# Designing a nanobody against a HicA-family toxin

The target is an addiction module toxin of the HicA family, the toxin half of a bacterial toxin–antitoxin pair. The site studied here sets a mixed chemical problem. Part of it is the end of a helix, rich in acidic side chains with one basic residue nearby. Beside that lie a glycine and exposed aromatic rings, and farther along is a loop where a greasy side chain sits between charged ones. A binder has to satisfy the acids, fit closely around the glycine and cover the greasy patch, all at once.

The binder is a nanobody. Every structure and every outcome below was computed, resting on a model's own judgment of the interface, and nothing was measured in a laboratory. Residues are numbered sequentially along each chain.

Target sequence: MPPRLTVREVIRLLETDGWYLVATKCSHRQYKHEIKAGRVTVAGKPSEEVAPGTPNSTLKQSGLKE

Starting nanobody: QVQLVESGGGLVQAGGSLRLSCAASGLTGPIKYAGWFRQAPGKEREFVAAIMWNDNTHYADSVKGRFTISRDNSKNTQYLQMNSLKPEDTAVYYCAADTSRVPRPFSRFKYWGQGTQVTVSS

In the starting model, three stretches of the binder share the work. From CDR1, the side chain of Y33 hydrogen-bonds to the backbone of target E15. In CDR2, W53 and N54 pair backbone to backbone with target T16, N54 and N56 hydrogen-bond to target D17, and H58 rests against target H33 and I35. In CDR3, R101 forms a salt bridge with E15, P103 nestles against E15, G18 and Y20, P105 touches Y20, and F106 covers E34 and I35 while its backbone hydrogen-bonds to E34. Framework residue F47 also touches I35.

## Trial 1: P103→F

P103→F, compared with the parent, was predicted to reduce affinity for the target, and by a wide margin. P103 sits in CDR3, where its compact ring touched target E15, G18 and Y20. With phenylalanine there, the model found no placement it could trust. The likely problem is size: a bulky ring may not fit where a small side chain did. The starting design remained the parent.

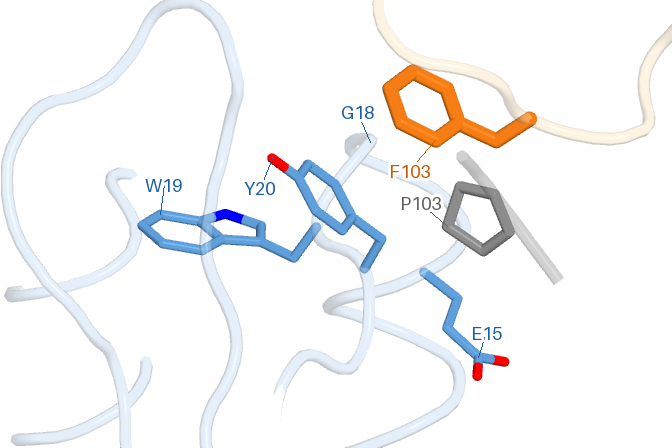
Binder P103→F in close-up, old side chain gray and new one orange, with target residues E15, G18, W19 and Y20 in blue. Only one of the repeated predictions is pictured each time, with dashes for its possible hydrogen bonds; a bond that most other predictions lack is treated as absent in the text.

## Trial 2: W53→Q with P103→F

This pair was, by prediction, a loss for binding. In the parent, W53 in CDR2 lay against target T16 and paired with it through the backbone, while P103 held its place by E15, G18 and Y20. Neither new side chain was placed reliably. Glutamine gives up a broad aromatic surface, which may have hurt, but P103→F was already unfavorable alone, so the share due to W53→Q is unknown. The parent was unchanged.

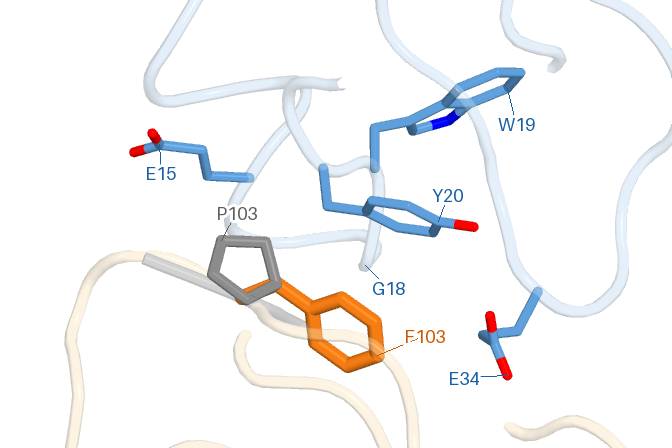
Binder P103→F in close-up, with target residues E15, G18, W19, Y20 and E34.

## Trial 3: R101→S with P103→A

The binder bearing R101→S and P103→A was predicted to outperform the parent. R101, in CDR3, had formed a salt bridge with target E15 but also sat near target R12, a like charge. S101 kept only a faint contact with E15. A103 still touched E15, G18 and Y20, as proline had. Perhaps easing the repulsion from R12 outweighed losing the salt bridge, though the two swaps were never separated. Both were carried forward into the new parent.

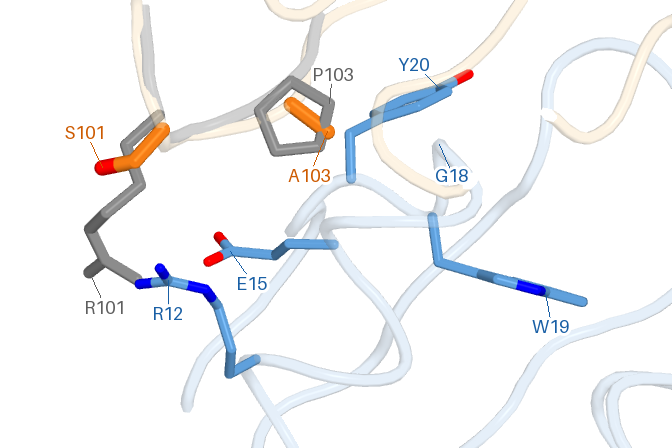
Binder R101→S and P103→A in close-up, with target residues R12, E15, G18, W19 and Y20.

## Trial 4: V102→R with P105→I

If V102→R and P105→I are engineered into this binder, the target is expected to find it a much looser partner. Both positions are in CDR3. V102 had only grazed target E15, and P105 had rested on target Y20. The model placed neither replacement with confidence. An arginine near acidic E15 might look attractive, but it would also be a long, charged side chain not far from R12, which may have counted against it. The parent stayed as it was.

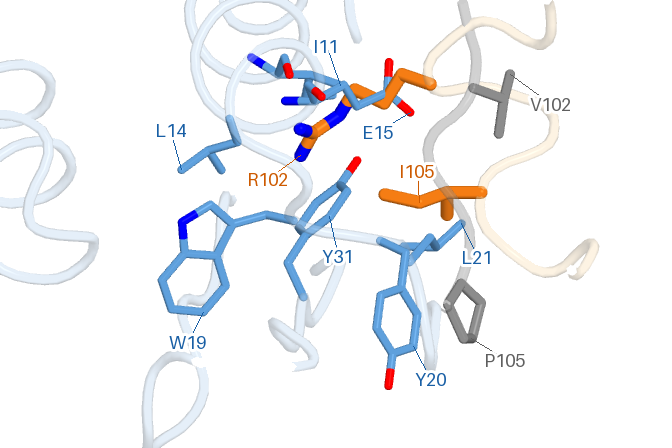
Binder V102→R and P105→I laid onto the earlier design's pose, with target residues I11, L14, E15, W19, Y20, L21 and Y31.

## Trial 5: Y33→Q with R104→V

For binding to the target, Y33→Q with R104→V was predicted to be detrimental. Y33's side chain had hydrogen-bonded to the backbone of target E15, and Q33 made no lasting contact. At position 104 in CDR3, both arginine and valine only brushed target Y20. Nearby, W53 lost its backbone pairing with T16 and M52 moved off D17. The loss of tyrosine's aromatic surface and hydrogen bond is the likeliest cause, though R104→V was not tested alone. Neither swap was kept.

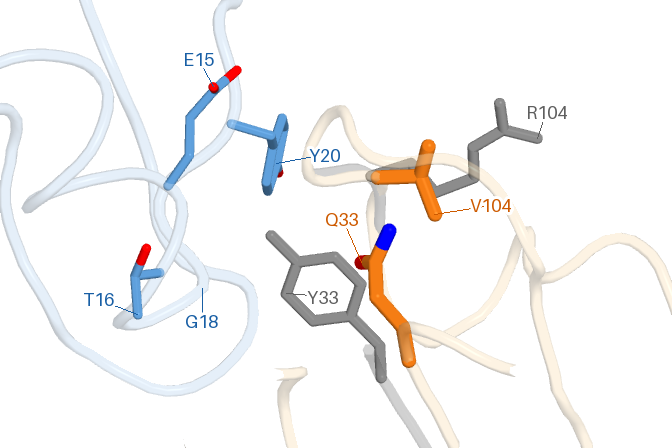
Binder Y33→Q and R104→V in close-up, with target residues E15, T16, G18 and Y20.

## Trial 6: W53→Y

W53→Y, compared with the parent, was predicted to reduce affinity for the target. Tyrosine kept the backbone pairing with target T16 and the contact with its side, but the parent's W53 had also reached target R12, and Y53 did not. The smaller aromatic surface probably explains the drop. W53 stayed in the parent.

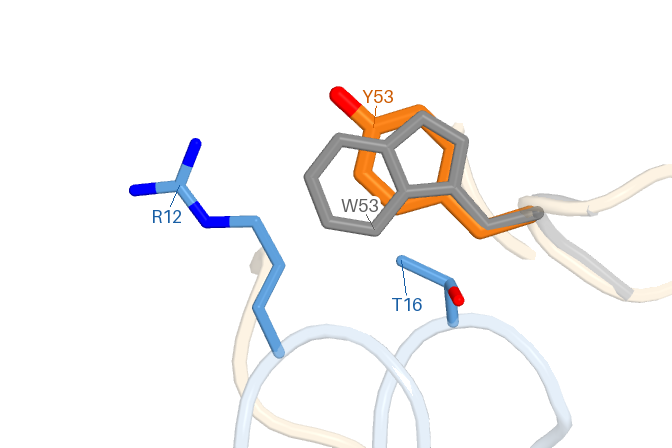
Binder W53→Y in close-up, with target residues R12 and T16.

## Trial 7: N54→G, N56→F and A103→D

This trio was, by prediction, a heavy loss for binding. The two CDR2 asparagines had both hydrogen-bonded to target D17, and A103 had sat against E15, G18 and Y20. None of the replacements was placed reliably. Glycine and phenylalanine have no side-chain group to hydrogen-bond with D17, and aspartate puts a negative charge beside acidic E15. Any of these could have done the damage. The parent was retained.

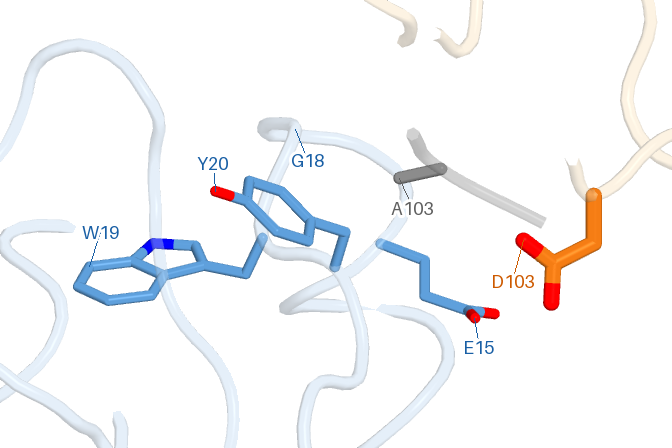
Binder A103→D laid onto the earlier design's pose, with target residues E15, G18, W19 and Y20.

## Trial 8: W53→Y, H58→Y and V102→Y

The binder bearing W53→Y, H58→Y and V102→Y was predicted to outperform the parent. As before, Y53 kept T16 but lost R12. Y102 only skimmed E15, much as valine had. The clearest change was at position 58 in CDR2: histidine had touched target H33 and I35, while tyrosine kept both, added D17 and K36, and hydrogen-bonded to those two. Tyrosine's hydroxyl and larger ring make H58→Y the plausible source of the gain, especially as W53→Y alone had looked unfavorable, but V102→Y cannot be ruled out. All three swaps entered the new parent.

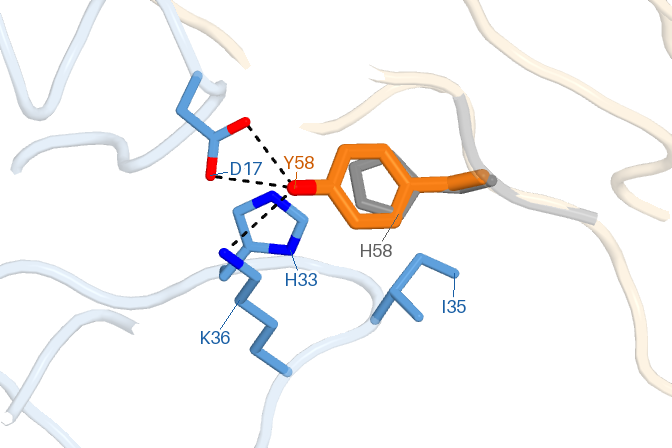
Binder H58→Y in close-up, with target residues D17, H33, I35 and K36.

## Trial 9: R108→K

If R108→K is engineered into this binder, the target is expected to find it an essentially unchanged partner. Position 108, late in CDR3, made no lasting contact with the target as arginine or as lysine. The swap also conserves the positive charge, which fits the result. The parent kept R108.

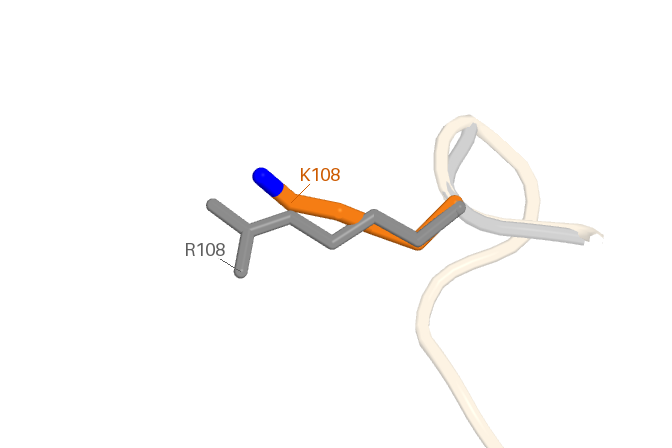
Binder R108→K in close-up, with no target residue near enough to be drawn.

## Trial 10: N56→S, Y58→M and F106→S

For binding to the target, N56→S, Y58→M and F106→S together were predicted to be strongly detrimental. The parent used N56 to hydrogen-bond D17, Y58 to engage D17, H33, I35 and K36, and F106 to cover E34 and I35. The model could not place any of the three new side chains with confidence. Two aromatic rings were lost at once, a likely cause, but the trial cannot divide the blame. The parent stood.

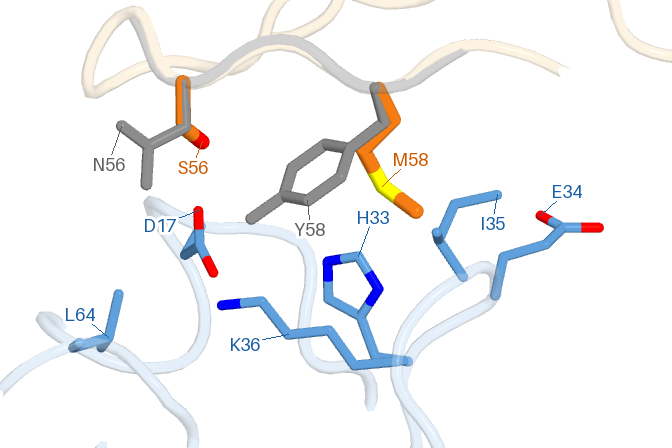
Binder N56→S and Y58→M laid onto the earlier design's pose, with target residues D17, H33, E34, I35, K36 and L64.

## Trial 11: Y33→K with F106→T

Y33→K with F106→T, compared with the parent, was predicted to reduce affinity for the target severely. Y33 had supplied the hydrogen bond to E15's backbone, and F106 the greasy cover over I35. Neither replacement settled into a trustworthy position. Lysine's positive charge near acidic E15 evidently did not rescue the pair, and threonine is probably too small to replace the phenylalanine ring. Both original residues stayed.

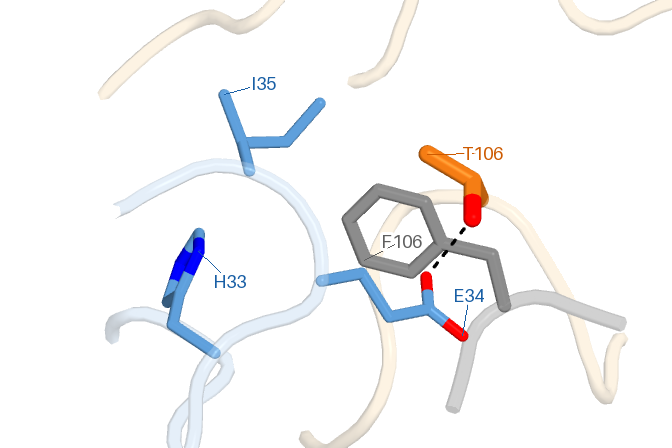
Binder F106→T in close-up, with target residues H33, E34 and I35.

## Trial 12: P105→R with S107→K

This pair was, by prediction, binding-neutral. R105 kept proline's contact with target Y20 and added a salt bridge to target E34. K107 lost the slight touch that S107 had made on E34, while Y53 gained contact with R12. The contacts alone would suggest a gain, and they do not explain why none appeared. The parent kept P105 and S107.

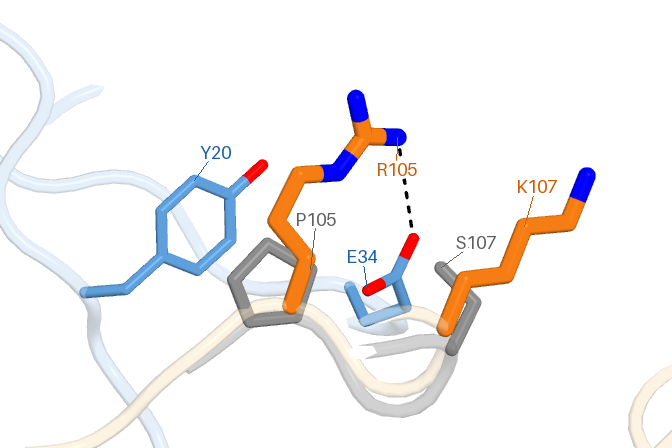
Binder P105→R and S107→K in close-up, with target residues Y20 and E34.

## Trial 13: Y53→N, N56→F and F106→L

The binder bearing Y53→N, N56→F and F106→L was predicted to underperform the parent by a wide margin. N53 still paired with T16. F56 gave up the hydrogen bond to D17 and touched target L64 instead. L106 kept its backbone hydrogen bond to E34 but lost I35. Trading a polar partner of D17 for a greasy ring, and an aromatic ring for a smaller side chain, probably both hurt, in proportions unknown. None of the three was adopted.

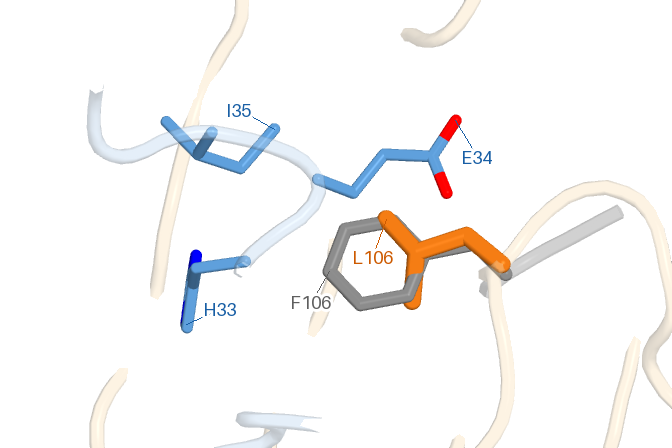
Binder F106→L in close-up, with target residues H33, E34 and I35.

## Trial 14: Y102→W, R104→Y and P105→E

If Y102→W, R104→Y and P105→E are engineered into this binder, the target is expected to find it a far looser partner. In the parent, Y102 and R104 made only slight contacts, with E15 and Y20 respectively, and P105 rested on Y20. No replacement was placed reliably. Glutamate adds negative charge to a neighborhood that already holds E15 and E34, a reasonable suspect, though the two bulky aromatics may share the fault. The parent was unchanged.

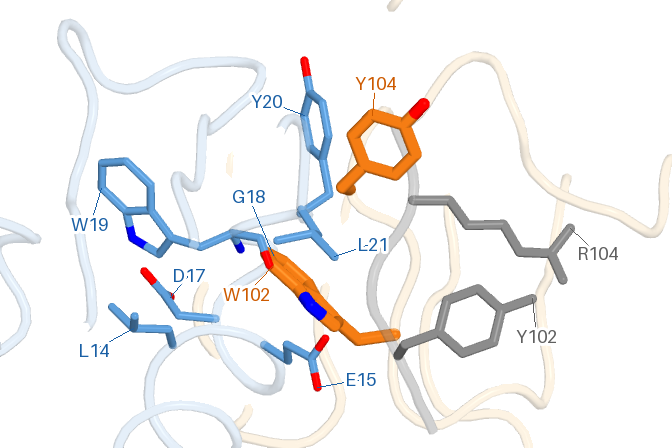
Binder Y102→W and R104→Y laid onto the earlier design's pose, with target residues L14, E15, D17, G18, W19, Y20 and L21.

## Trial 15: N54→D with Y58→F

For binding to the target, N54→D with Y58→F was predicted to be strongly detrimental. N54 had hydrogen-bonded to D17 and paired with T16, and Y58 had hydrogen-bonded to D17 and K36. Neither new residue had a dependable placement. Both changes are small in size but work against D17: aspartate brings a like charge, and phenylalanine lacks the hydroxyl. Which mattered more is open. The parent kept N54 and Y58.

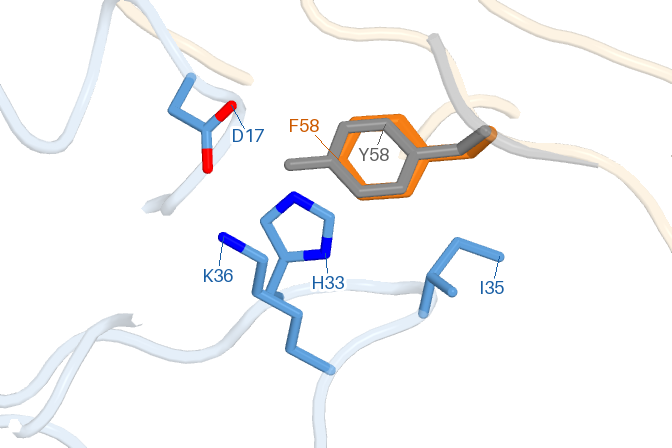
Binder Y58→F laid onto the earlier design's pose, with target residues D17, H33, I35 and K36.

## Trial 16: F109→Y

F109→Y, compared with the parent, was predicted to enhance affinity for the target. Position 109, near the end of CDR3, had no lasting contact with the target before or after the swap, so the contacts do not explain the gain. An indirect effect within the binder is possible, but nothing here shows it. Y109 was carried forward.

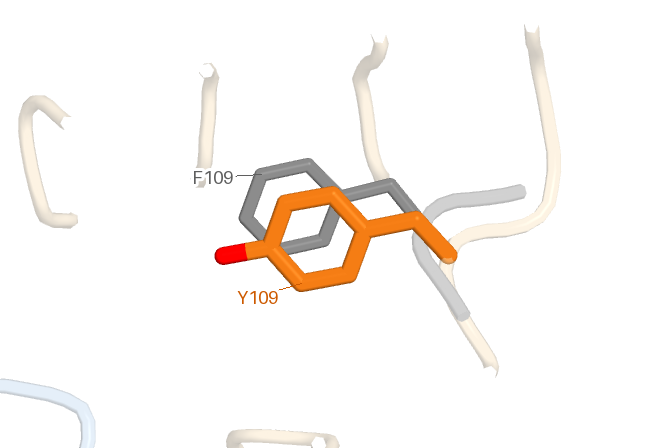
Binder F109→Y in close-up, with no target residue near enough to be drawn.

## The final design

The best design overall carries R101→S, P103→A, W53→Y, H58→Y, V102→Y and F109→Y. It was predicted to be a far better binder than the starting nanobody, though the model's confidence in its interface is only moderate.

Final nanobody: QVQLVESGGGLVQAGGSLRLSCAASGLTGPIKYAGWFRQAPGKEREFVAAIMYNDNTYYADSVKGRFTISRDNSKNTQYLQMNSLKPEDTAVYYCAADTSSYARPFSRYKYWGQGTQVTVSS

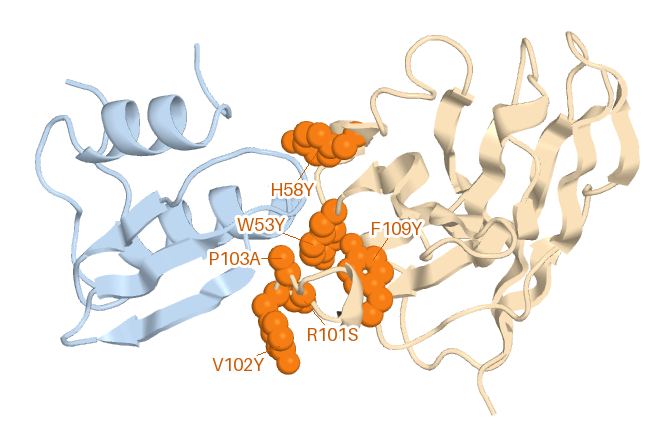
The whole final complex, target in pale blue and binder in pale orange, with the side chains that differ from the start shown as orange spheres.

## What this target wants from a binder

The predictions favor polar, uncharged side chains facing D17. N54 and N56 fill that role, and every group of swaps that replaced either one fared much worse, though always in company. Position 58 seems to want tyrosine, which combines a ring for I35 with a hydroxyl for D17 and K36; methionine and phenylalanine both appeared in losing groups.

Position 103 favors something small and uncharged beside E15, G18 and Y20. Phenylalanine failed there on its own, and aspartate failed as part of a group. Position 106 appears to need phenylalanine's ring over I35, since serine, threonine and leucine all accompanied large losses. Tyrosine looks best at 33, where glutamine and lysine did not replace it.

Position 53 is less settled. Tyrosine was unfavorable alone yet part of a winning trio, so an aromatic residue is a sensible default rather than a rule. At 105, proline and arginine looked equivalent in the one comparison made, while isoleucine and glutamate came with heavy losses.

The main things to avoid are added negative charge near E15, D17 and E34, and bulk at position 103. Nor should a new salt bridge be assumed to help: R105 gained one without a predicted benefit, and R101 gave one up in a pair that improved. Finally, F109→Y is a reminder that a residue away from the interface can still shift the prediction, for reasons the contacts do not reveal.